# Side-chain requirements at the Y149 loop of a DUF1643 domain-containing protein

The target is a DUF1643 domain-containing protein from the Bacteroidota/Chlorobiota group, and the binder is an 84-residue helical miniprotein. Structures and outcomes alike are computed: each ranking below reflects a predicted interface, not a measured affinity, and whether any of these designs binds in reality is unknown.

Target sequence: MELFDNNKYSGAEFSEDRKYRYKLWRIWDESKNKVQFIGLNPSSANETEPDNTLTRCINFAKSWGFGGMFMTNLFAYVSTDPKKLITSDEDLFKNNRVLLEVSVECEMTVFCWGCFKEAKLRAKDIIELFDEPFCIRKTKSGNPEHPLYLPGNLKPIRYKNNVNH

Starting binder sequence: DDEDLAETISFILAAIEKLIEEIAELVAELGDPEYLEEFENIVNNGYDNISKAKSVEEKYEQAYDMLSGLEDLKMELFDELEEQ

Here is the predicted structure of the unmutated complex.
């Protein structure tokens, strides 16, 4: 039973019990490329309602010249408190698949999960999955900074150092 | 612009308030007076520096530095508590 307002311009993919959100999308110009953000975990945004993080990411995407965005996360579990993340190997496996599927639809993948203990081991796995990830800015310890704490005029930078090819 | 930075500062200040509550609990659990002193110094110096800022850009820089210092302290407290 699907009573939620998904369409090609706005929507989200939740688990059946809605405890997990695997991706969320907003498209405002189909003629332009799309960008993927990878944050820590979903908060309150859904198929139609934004949250502050989503709003900030949309504004970044528009300022960079993209026509749409996907919000994805290291963890799919919906929570406003990162200390209360619940996950399983099965949920992480599905989330990894969605992360990669979204990346194929996007010109750029931007890491922005912040500096959280819960992210340390999981972030390592995700960093290894992406060859040319971007971020907005890095902390002194190398974590990709959370979008809420960044000036809106920043441009994406490469997350990884150049490597010999 | 100034309106973007003011909004960003408001998000940082809200995050600082949450971090202070969390760190206060961790410091109390650890019971180490050196961490309590470090916590109090970061908070007192952070708010003082923010209050003395003379531009929105400086205010952003001071707020972000305070946030970063609290995040670093929180991570250090977690590491110490895991060793117990």
């Amino acid at each position: 039973m699907e009573l939620f307002d998904n369409n090609k311009y706005s929507g989200a993919e939740f688990s059946e019990d809605r405890k997990y959100r695997y991706k969320l999308w907003r498209i405002w110009d189909e003629s332009k490329n799309k960008v993927q953000f990878i944050g820590l975990n979903p908060s309150s945004a859904n198929e139609t309602e934004p949250d502050n993080t989503l709003t900030r990411c949309i504004n970044f995407a528009k300022s960079w010249g993209f026509g749409g965005m996907f919000m994805t996360n290291l963890f799919a579990y919906v929570s406003t408190d990162p200390k209360k993340l619940i996950t399983s190997d099965e949920d992480l496996f599905k989330n990894n698949r969605v992360l990669l599927e979204v990346s194929v639809e996007c010109e750029m993948t931007v890491f922005c999960w912040g500096c959280f203990k819960e992210a340390k081991l999981r972030a390592k796995d995700i960093i290894e999955l992406f060859d040319e990830p971007f971020c907005i800015r890095k902390t002194k310890s190398g974590n990709p900074e959370h979008p809420l704490y960044l000036p809106g005029n920043l441009k994406p930078i490469r997350y990884k150092n150049n490597v010999n090819h | 612009d100034d309106e973007d930075l003011a909004e960003t500062i408001s998000f940082i200040l809200a995050a600082i308030e949450k971090l202070i509550e969390e760190i206060a609990e961790l410091v109390a659990e650890l019971g180490d007076p050196e961490y309590l002193e470090e916590f109090e110094n970061i908070v007192n110096n952070g708010y003082d520096n923010i209050s003395k800022a003379k531009s929105v850009e400086e205010k952003y820089e001071q707020a972000y530095d305070m946030l970063s210092g609290l995040e670093d302290l929180k991570m250090e407290l977690f590491d110490e508590l895991e060793e117990q």

The site poses a mixed chemical problem. Its middle is a loop with greasy and aromatic character, formed by the target's L148, Y149, L150 and P151. Around it stand charged target residues: R56, K83, K117, K120 and R137, with E145 as the lone acid among them. A binder therefore has to offer nonpolar surface to the loop and suitable partners to the charges, often from neighboring turns of the same helix.

The starting design meets the site with helices 1 and 3. On helix 1, the binder's L5, T8, F11, I12 and A15 lie against the loop, while D4 bonds to the backbone of G152 and E7 forms a salt bridge with R56. On helix 3, Y60 and Y64 hydrogen-bond to R137 and E145, L67 rests on Y149, and M75, F78 and E82 meet K117. Each design below carries one edit to the reference, meaning the best-ranked design so far. The reference changes only when a design ranks above it.

## The K83 and K117 edge and the R137 contact

The first design carries E22->F, on helix 1 of the binder. The effect of this edit on target engagement is predicted to be a reduction relative to the reference, which stays as it was. The original glutamate only grazes the target's K83, whereas the phenylalanine lies against it, and the binder's D79 gains a salt bridge with K117. More contact thus accompanies a poorer prediction. A likely reason is that a neutral ring gives up the acid's favorable charge beside a lysine.

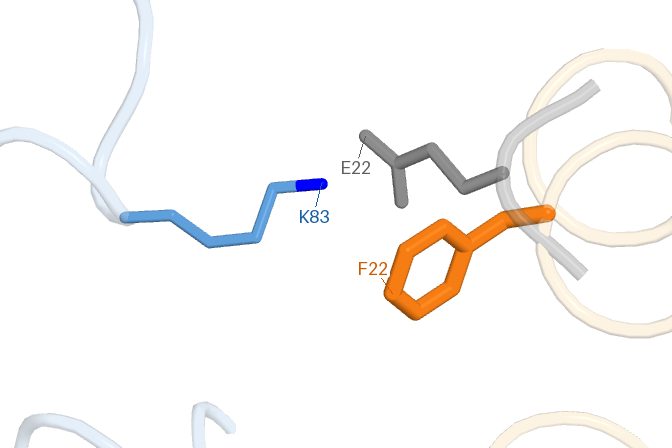
Close-up of E22->F beside the target's K83, with the old side chain in gray, the new one in orange and the target in blue. The close-ups each come from a single predicted structure, whose polar contacts are dashed; the text follows the consensus of the predictions, so the two can differ.

The next design carries F78->L, on helix 3. Summed up in a word, the edit is predicted to be neutral, and the reference is unchanged. F78 rests on the target's K117; the leucine keeps no lasting contact with the target, while the binder's Y64 now also touches Y149. The contact between F78 and K117 probably contributes little to the prediction, or its loss is offset elsewhere.

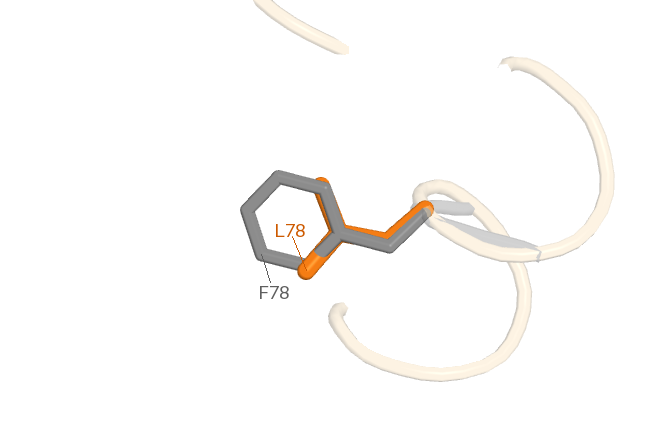
Close-up of F78->L, with the old binder laid onto the new pose and no target residue near enough to be drawn.

Helix 3 is also the site of Y60->Q. This mutant should bind the target far less avidly than the reference, according to the prediction, and it is not carried forward. In the reference, Y60 hydrogen-bonds to the target's R137 and to the backbone of Y149, and its ring lies on P151. With glutamine, the model no longer settles on a trustworthy placement, so the new contacts cannot be read. The loss plausibly reflects the missing aromatic ring, which glutamine's polar group cannot replace against a proline.

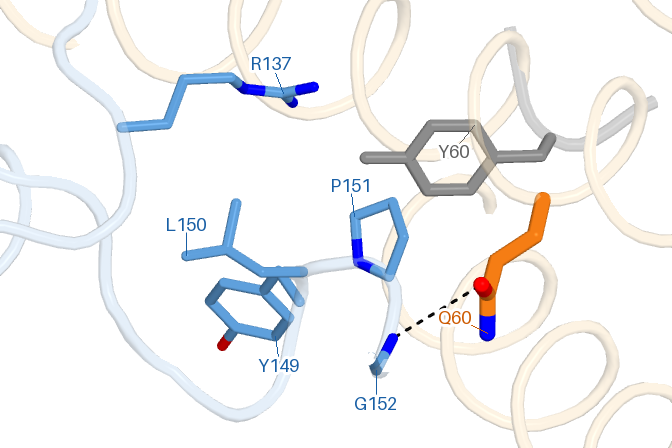
Close-up of Y60->Q near the target's R137, Y149, L150, P151 and G152.

## The Y149 face and its K117 neighbor

On helix 1, the edit I12->S comes next. The prediction places it far below the reference, which remains in place. I12 lies against the target's Y149, and the serine version yields no reliable pose to compare. The inference is simple: a small polar side chain offers an aromatic ring much less nonpolar surface than isoleucine does.

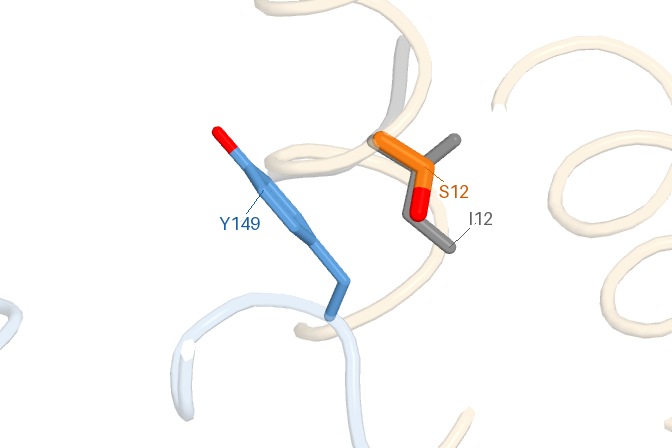
Close-up of I12->S at the target's Y149.

Position 78 on helix 3 is revisited with F78->W. A note on this edit: it is predicted to leave affinity for the target about as it is, so the reference stands. Phenylalanine and tryptophan both rest on the target's K117. The larger ring keeps the same listed contact, which probably explains why the prediction hardly moves.

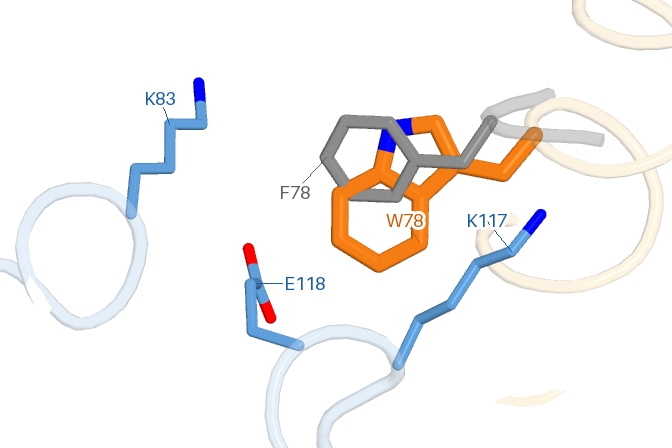
Close-up of F78->W with the target's K83, K117 and E118.

The following design carries F11->I, on helix 1. Its effect on target engagement is predicted to be a large reduction relative to the reference, which is retained. F11 touches the target's N52, L148 and Y149. Isoleucine is also greasy but smaller and not aromatic, and the model gives it no dependable pose. Without one, the contacts do not show why the drop is so large.

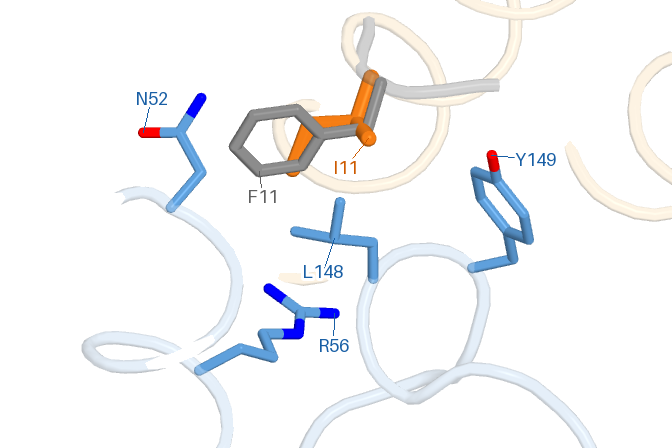
Close-up of F11->I near the target's N52, R56, L148 and Y149.

## The C115 and F116 loop, K117, and the R56 side

The edit K74->R falls on helix 3. In a word, it is predicted to be better, and the design carrying it becomes the reference. K74 has no lasting contact with the target. The arginine hydrogen-bonds to the backbone of C115 and lies against F116. Both side chains are positively charged, so the likely gain is arginine's broader hydrogen-bonding group, which here finds a partner that lysine does not.

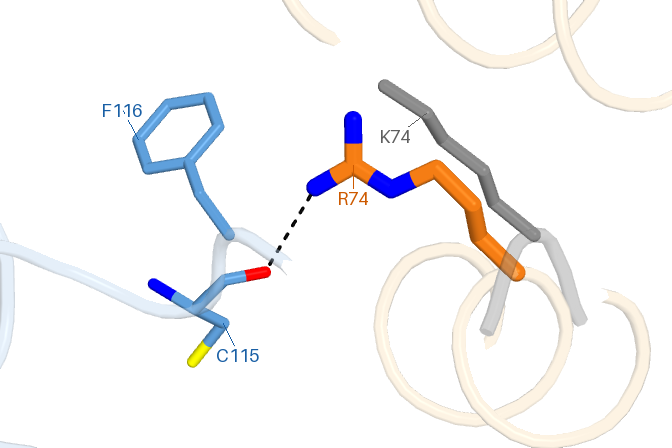
Close-up of K74->R at the target's C115 and F116.

Its neighbor on helix 3 is altered by M75->Q. This mutant should bind the target less avidly than the reference, by prediction, and it is set aside. M75 lies along the target's K117; the glutamine loses that contact and makes only a marginal one with K120. Glutamine's polar end is probably a poor substitute for methionine's greasy chain, which can rest on the nonpolar stretch of a lysine.

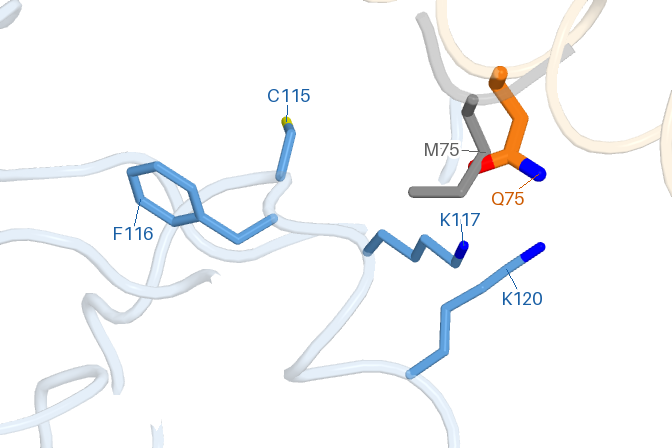
Close-up of M75->Q around the target's C115, F116, K117 and K120.

T8->V brings the series back to helix 1. The prediction places it above the reference, and the valine is carried forward together with R74. T8 hydrogen-bonds to the target's R56 and touches Y149 and L150. The valine gives up the hydrogen bond but keeps both of the other contacts. Beside a tyrosine and a leucine, a fully nonpolar side chain may be worth more than the bond it replaces.

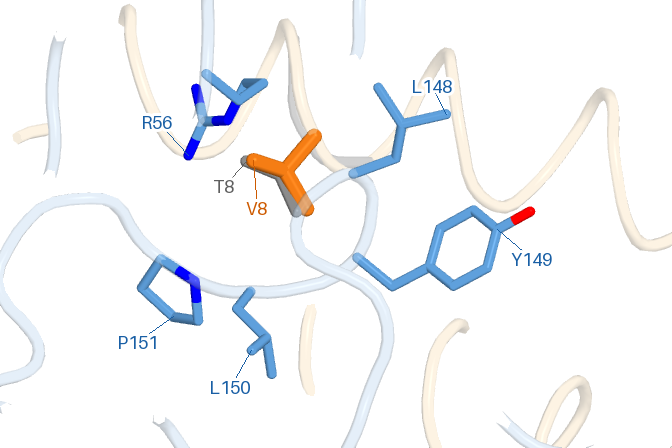
Close-up of T8->V with the target's R56, L148, Y149, L150 and P151.

## The helix 1 contact with Y149, and K83 again

Position 11 is tested again with F11->N. A note on this edit: affinity for the target is predicted to stay about the same, and the reference is kept. In the present reference, F11 touches N52, R56, L148 and Y149. The asparagine retains only L148 and Y149 but adds a hydrogen bond to the backbone of L148, which may offset the lost packing. The earlier collapse with isoleucine therefore cannot be put down simply to the missing ring, although that edit was made in a different reference.

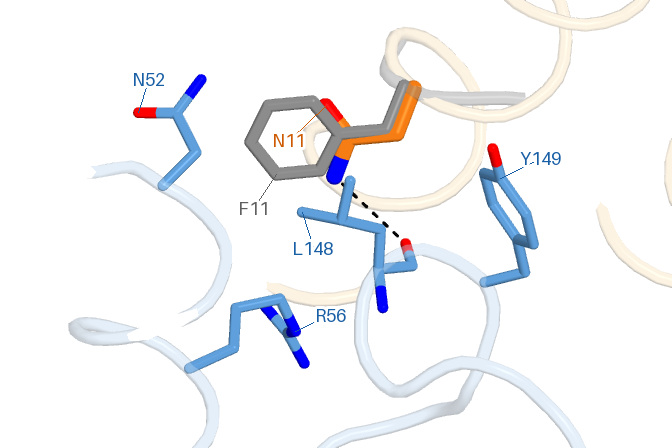
Close-up of F11->N at the target's N52, R56, L148 and Y149.

One turn further along helix 1 is A15->I. Its effect on target engagement is predicted to be a large reduction relative to the reference, which does not change. Alanine and isoleucine both touch the target's Y149, yet with isoleucine the binder's F11 loses its own contact with that tyrosine. The added bulk probably crowds a place that suits a small side chain.

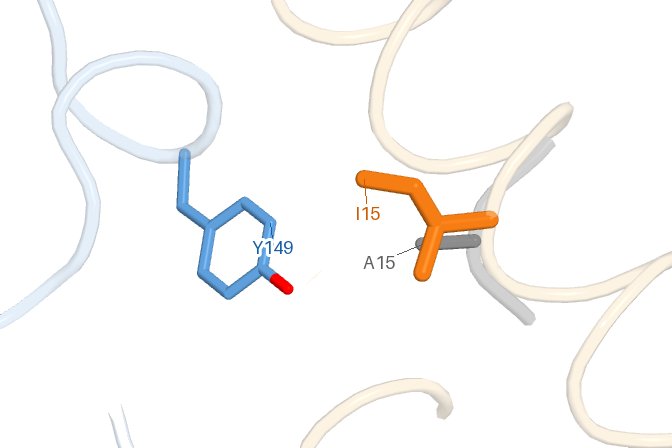
Close-up of A15->I against the target's Y149.

E22->K returns to the K83 edge. In a word, the edit is predicted to be worse, and the reference holds. The glutamate barely reaches the target's K83, while the new lysine sets a second positive charge close to it. Elsewhere, the binder's D79 gains a salt bridge with K117, but Y64 loses its packing on E145 and F78 its packing on K117. Repulsion between like charges is the natural inference.

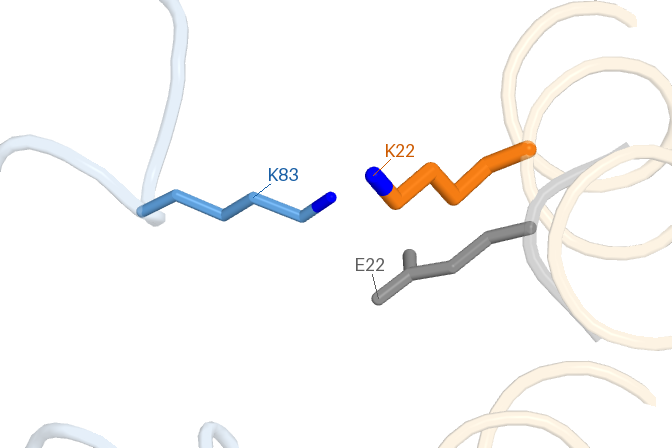
Close-up of E22->K facing the target's K83.

Position 12 is then changed more gently, with I12->L. This mutant should bind the target less avidly than the reference, by prediction, and it is not kept. Both side chains are greasy, equal in size and in contact with Y149, so the listed contacts do not explain the loss. The different branching of leucine may fit less well.

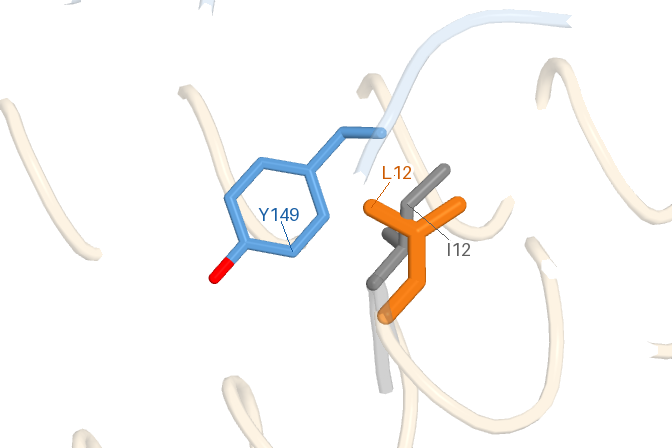
Close-up of I12->L at the target's Y149.

## Polar additions and charge at N52, K83 and K117

The edit F11->Y adds a hydroxyl group on helix 1. The prediction places it roughly level with the reference, which stays. Tyrosine keeps every contact of F11, with N52, R56, L148 and Y149, and adds a hydrogen bond to N52. That extra bond seems to buy little, perhaps because tyrosine's polar group loses contact with water in making it.

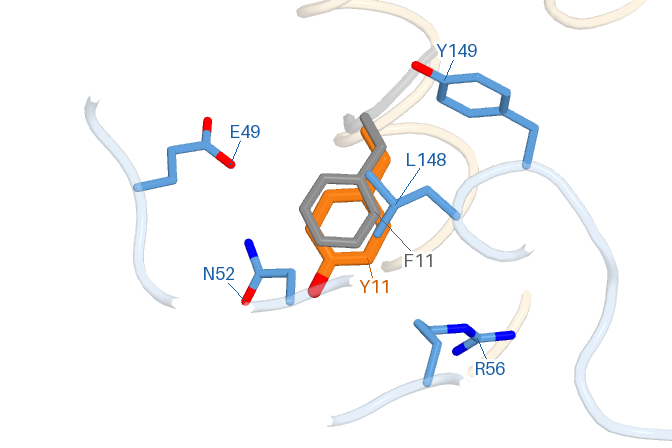
Close-up of F11->Y with the target's E49, N52, R56, L148 and Y149.

E22->R puts the other long basic side chain at position 22. A note on this edit: it is predicted to weaken affinity for the target, and the reference is unchanged. The arginine lies against K83, which the glutamate scarcely touches, but it also brings a like charge close. As with lysine, the added reach probably does not make up for the unfavorable charge.

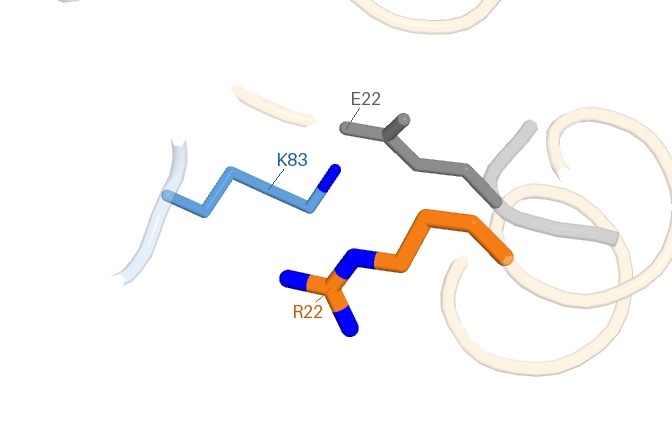
Close-up of E22->R beside the target's K83.

At position 78 on helix 3, the edit is F78->Y. Its effect on target engagement is predicted to be an improvement relative to the reference, and the design becomes the new one. Phenylalanine and tyrosine both rest on K117, so the listed contacts do not account for the gain. Tyrosine's hydroxyl may simply suit a charged, polar neighborhood better than a plain ring does.

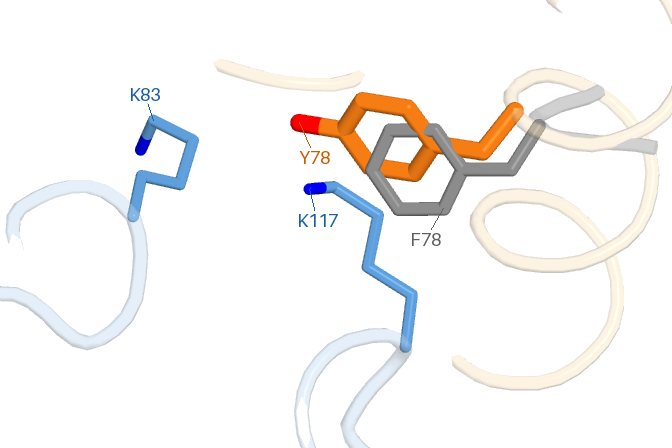
Close-up of F78->Y near the target's K83 and K117.

## The final interface and what this target wants

The best-ranked design combines K74->R, T8->V and F78->Y, and it is predicted to be far better than the starting design.

Final binder sequence: DDEDLAEVISFILAAIEKLIEEIAELVAELGDPEYLEEFENIVNNGYDNISKAKSVEEKYEQAYDMLSGLEDLRMELYDELEEQ

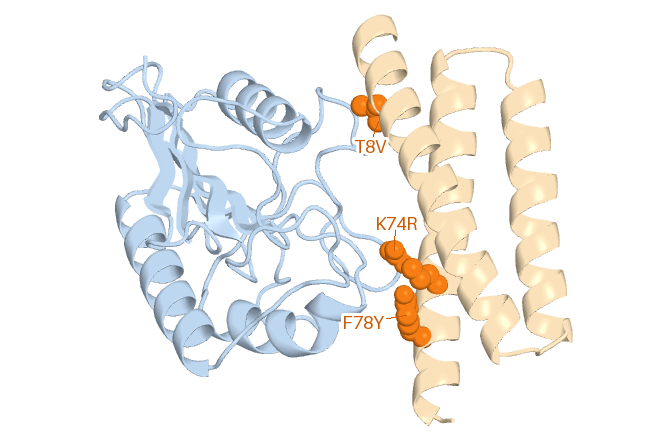
The whole final complex, with the target in pale blue, the binder in pale orange and the side chains that differ from the start as orange spheres.

Its interface is modelled with confidence. The binder's D4 and E7 both form salt bridges with R56, D79 pairs with K120, and R74 holds the backbone of C115.

The predictions favor a greasy, closely fitted helix 1 against Y149. Position 12 wants isoleucine: serine is far worse there, and even leucine is worse. Position 15 wants to stay small, since isoleucine costs a great deal. Position 8 favors valine over threonine, even at the price of a hydrogen bond to R56. Position 11 is harder to read: phenylalanine, tyrosine and asparagine rank about alike, while isoleucine, tried in the starting design, does far worse.

On helix 3, the predictions favor a tyrosine at position 60, where glutamine fails badly; its ring and its hydrogen bonds were lost together, so their shares cannot be separated. Position 74 favors arginine, which can reach the backbone of C115, and position 75 favors methionine over glutamine beside K117. Position 78 is forgiving, with leucine and tryptophan about equal to phenylalanine, but tyrosine ranks best.

Charge matters at the edge. Position 22, near K83, favors glutamate over phenylalanine, lysine and arginine, although the glutamate itself makes little contact. The things to avoid are positive charge facing K83, extra bulk at position 15, and polar replacements at positions 12, 60 and 75. The binder's D4, L5, E7, Y64 and L67 also line the predicted interface, but no edit tests them, so their importance remains an assumption.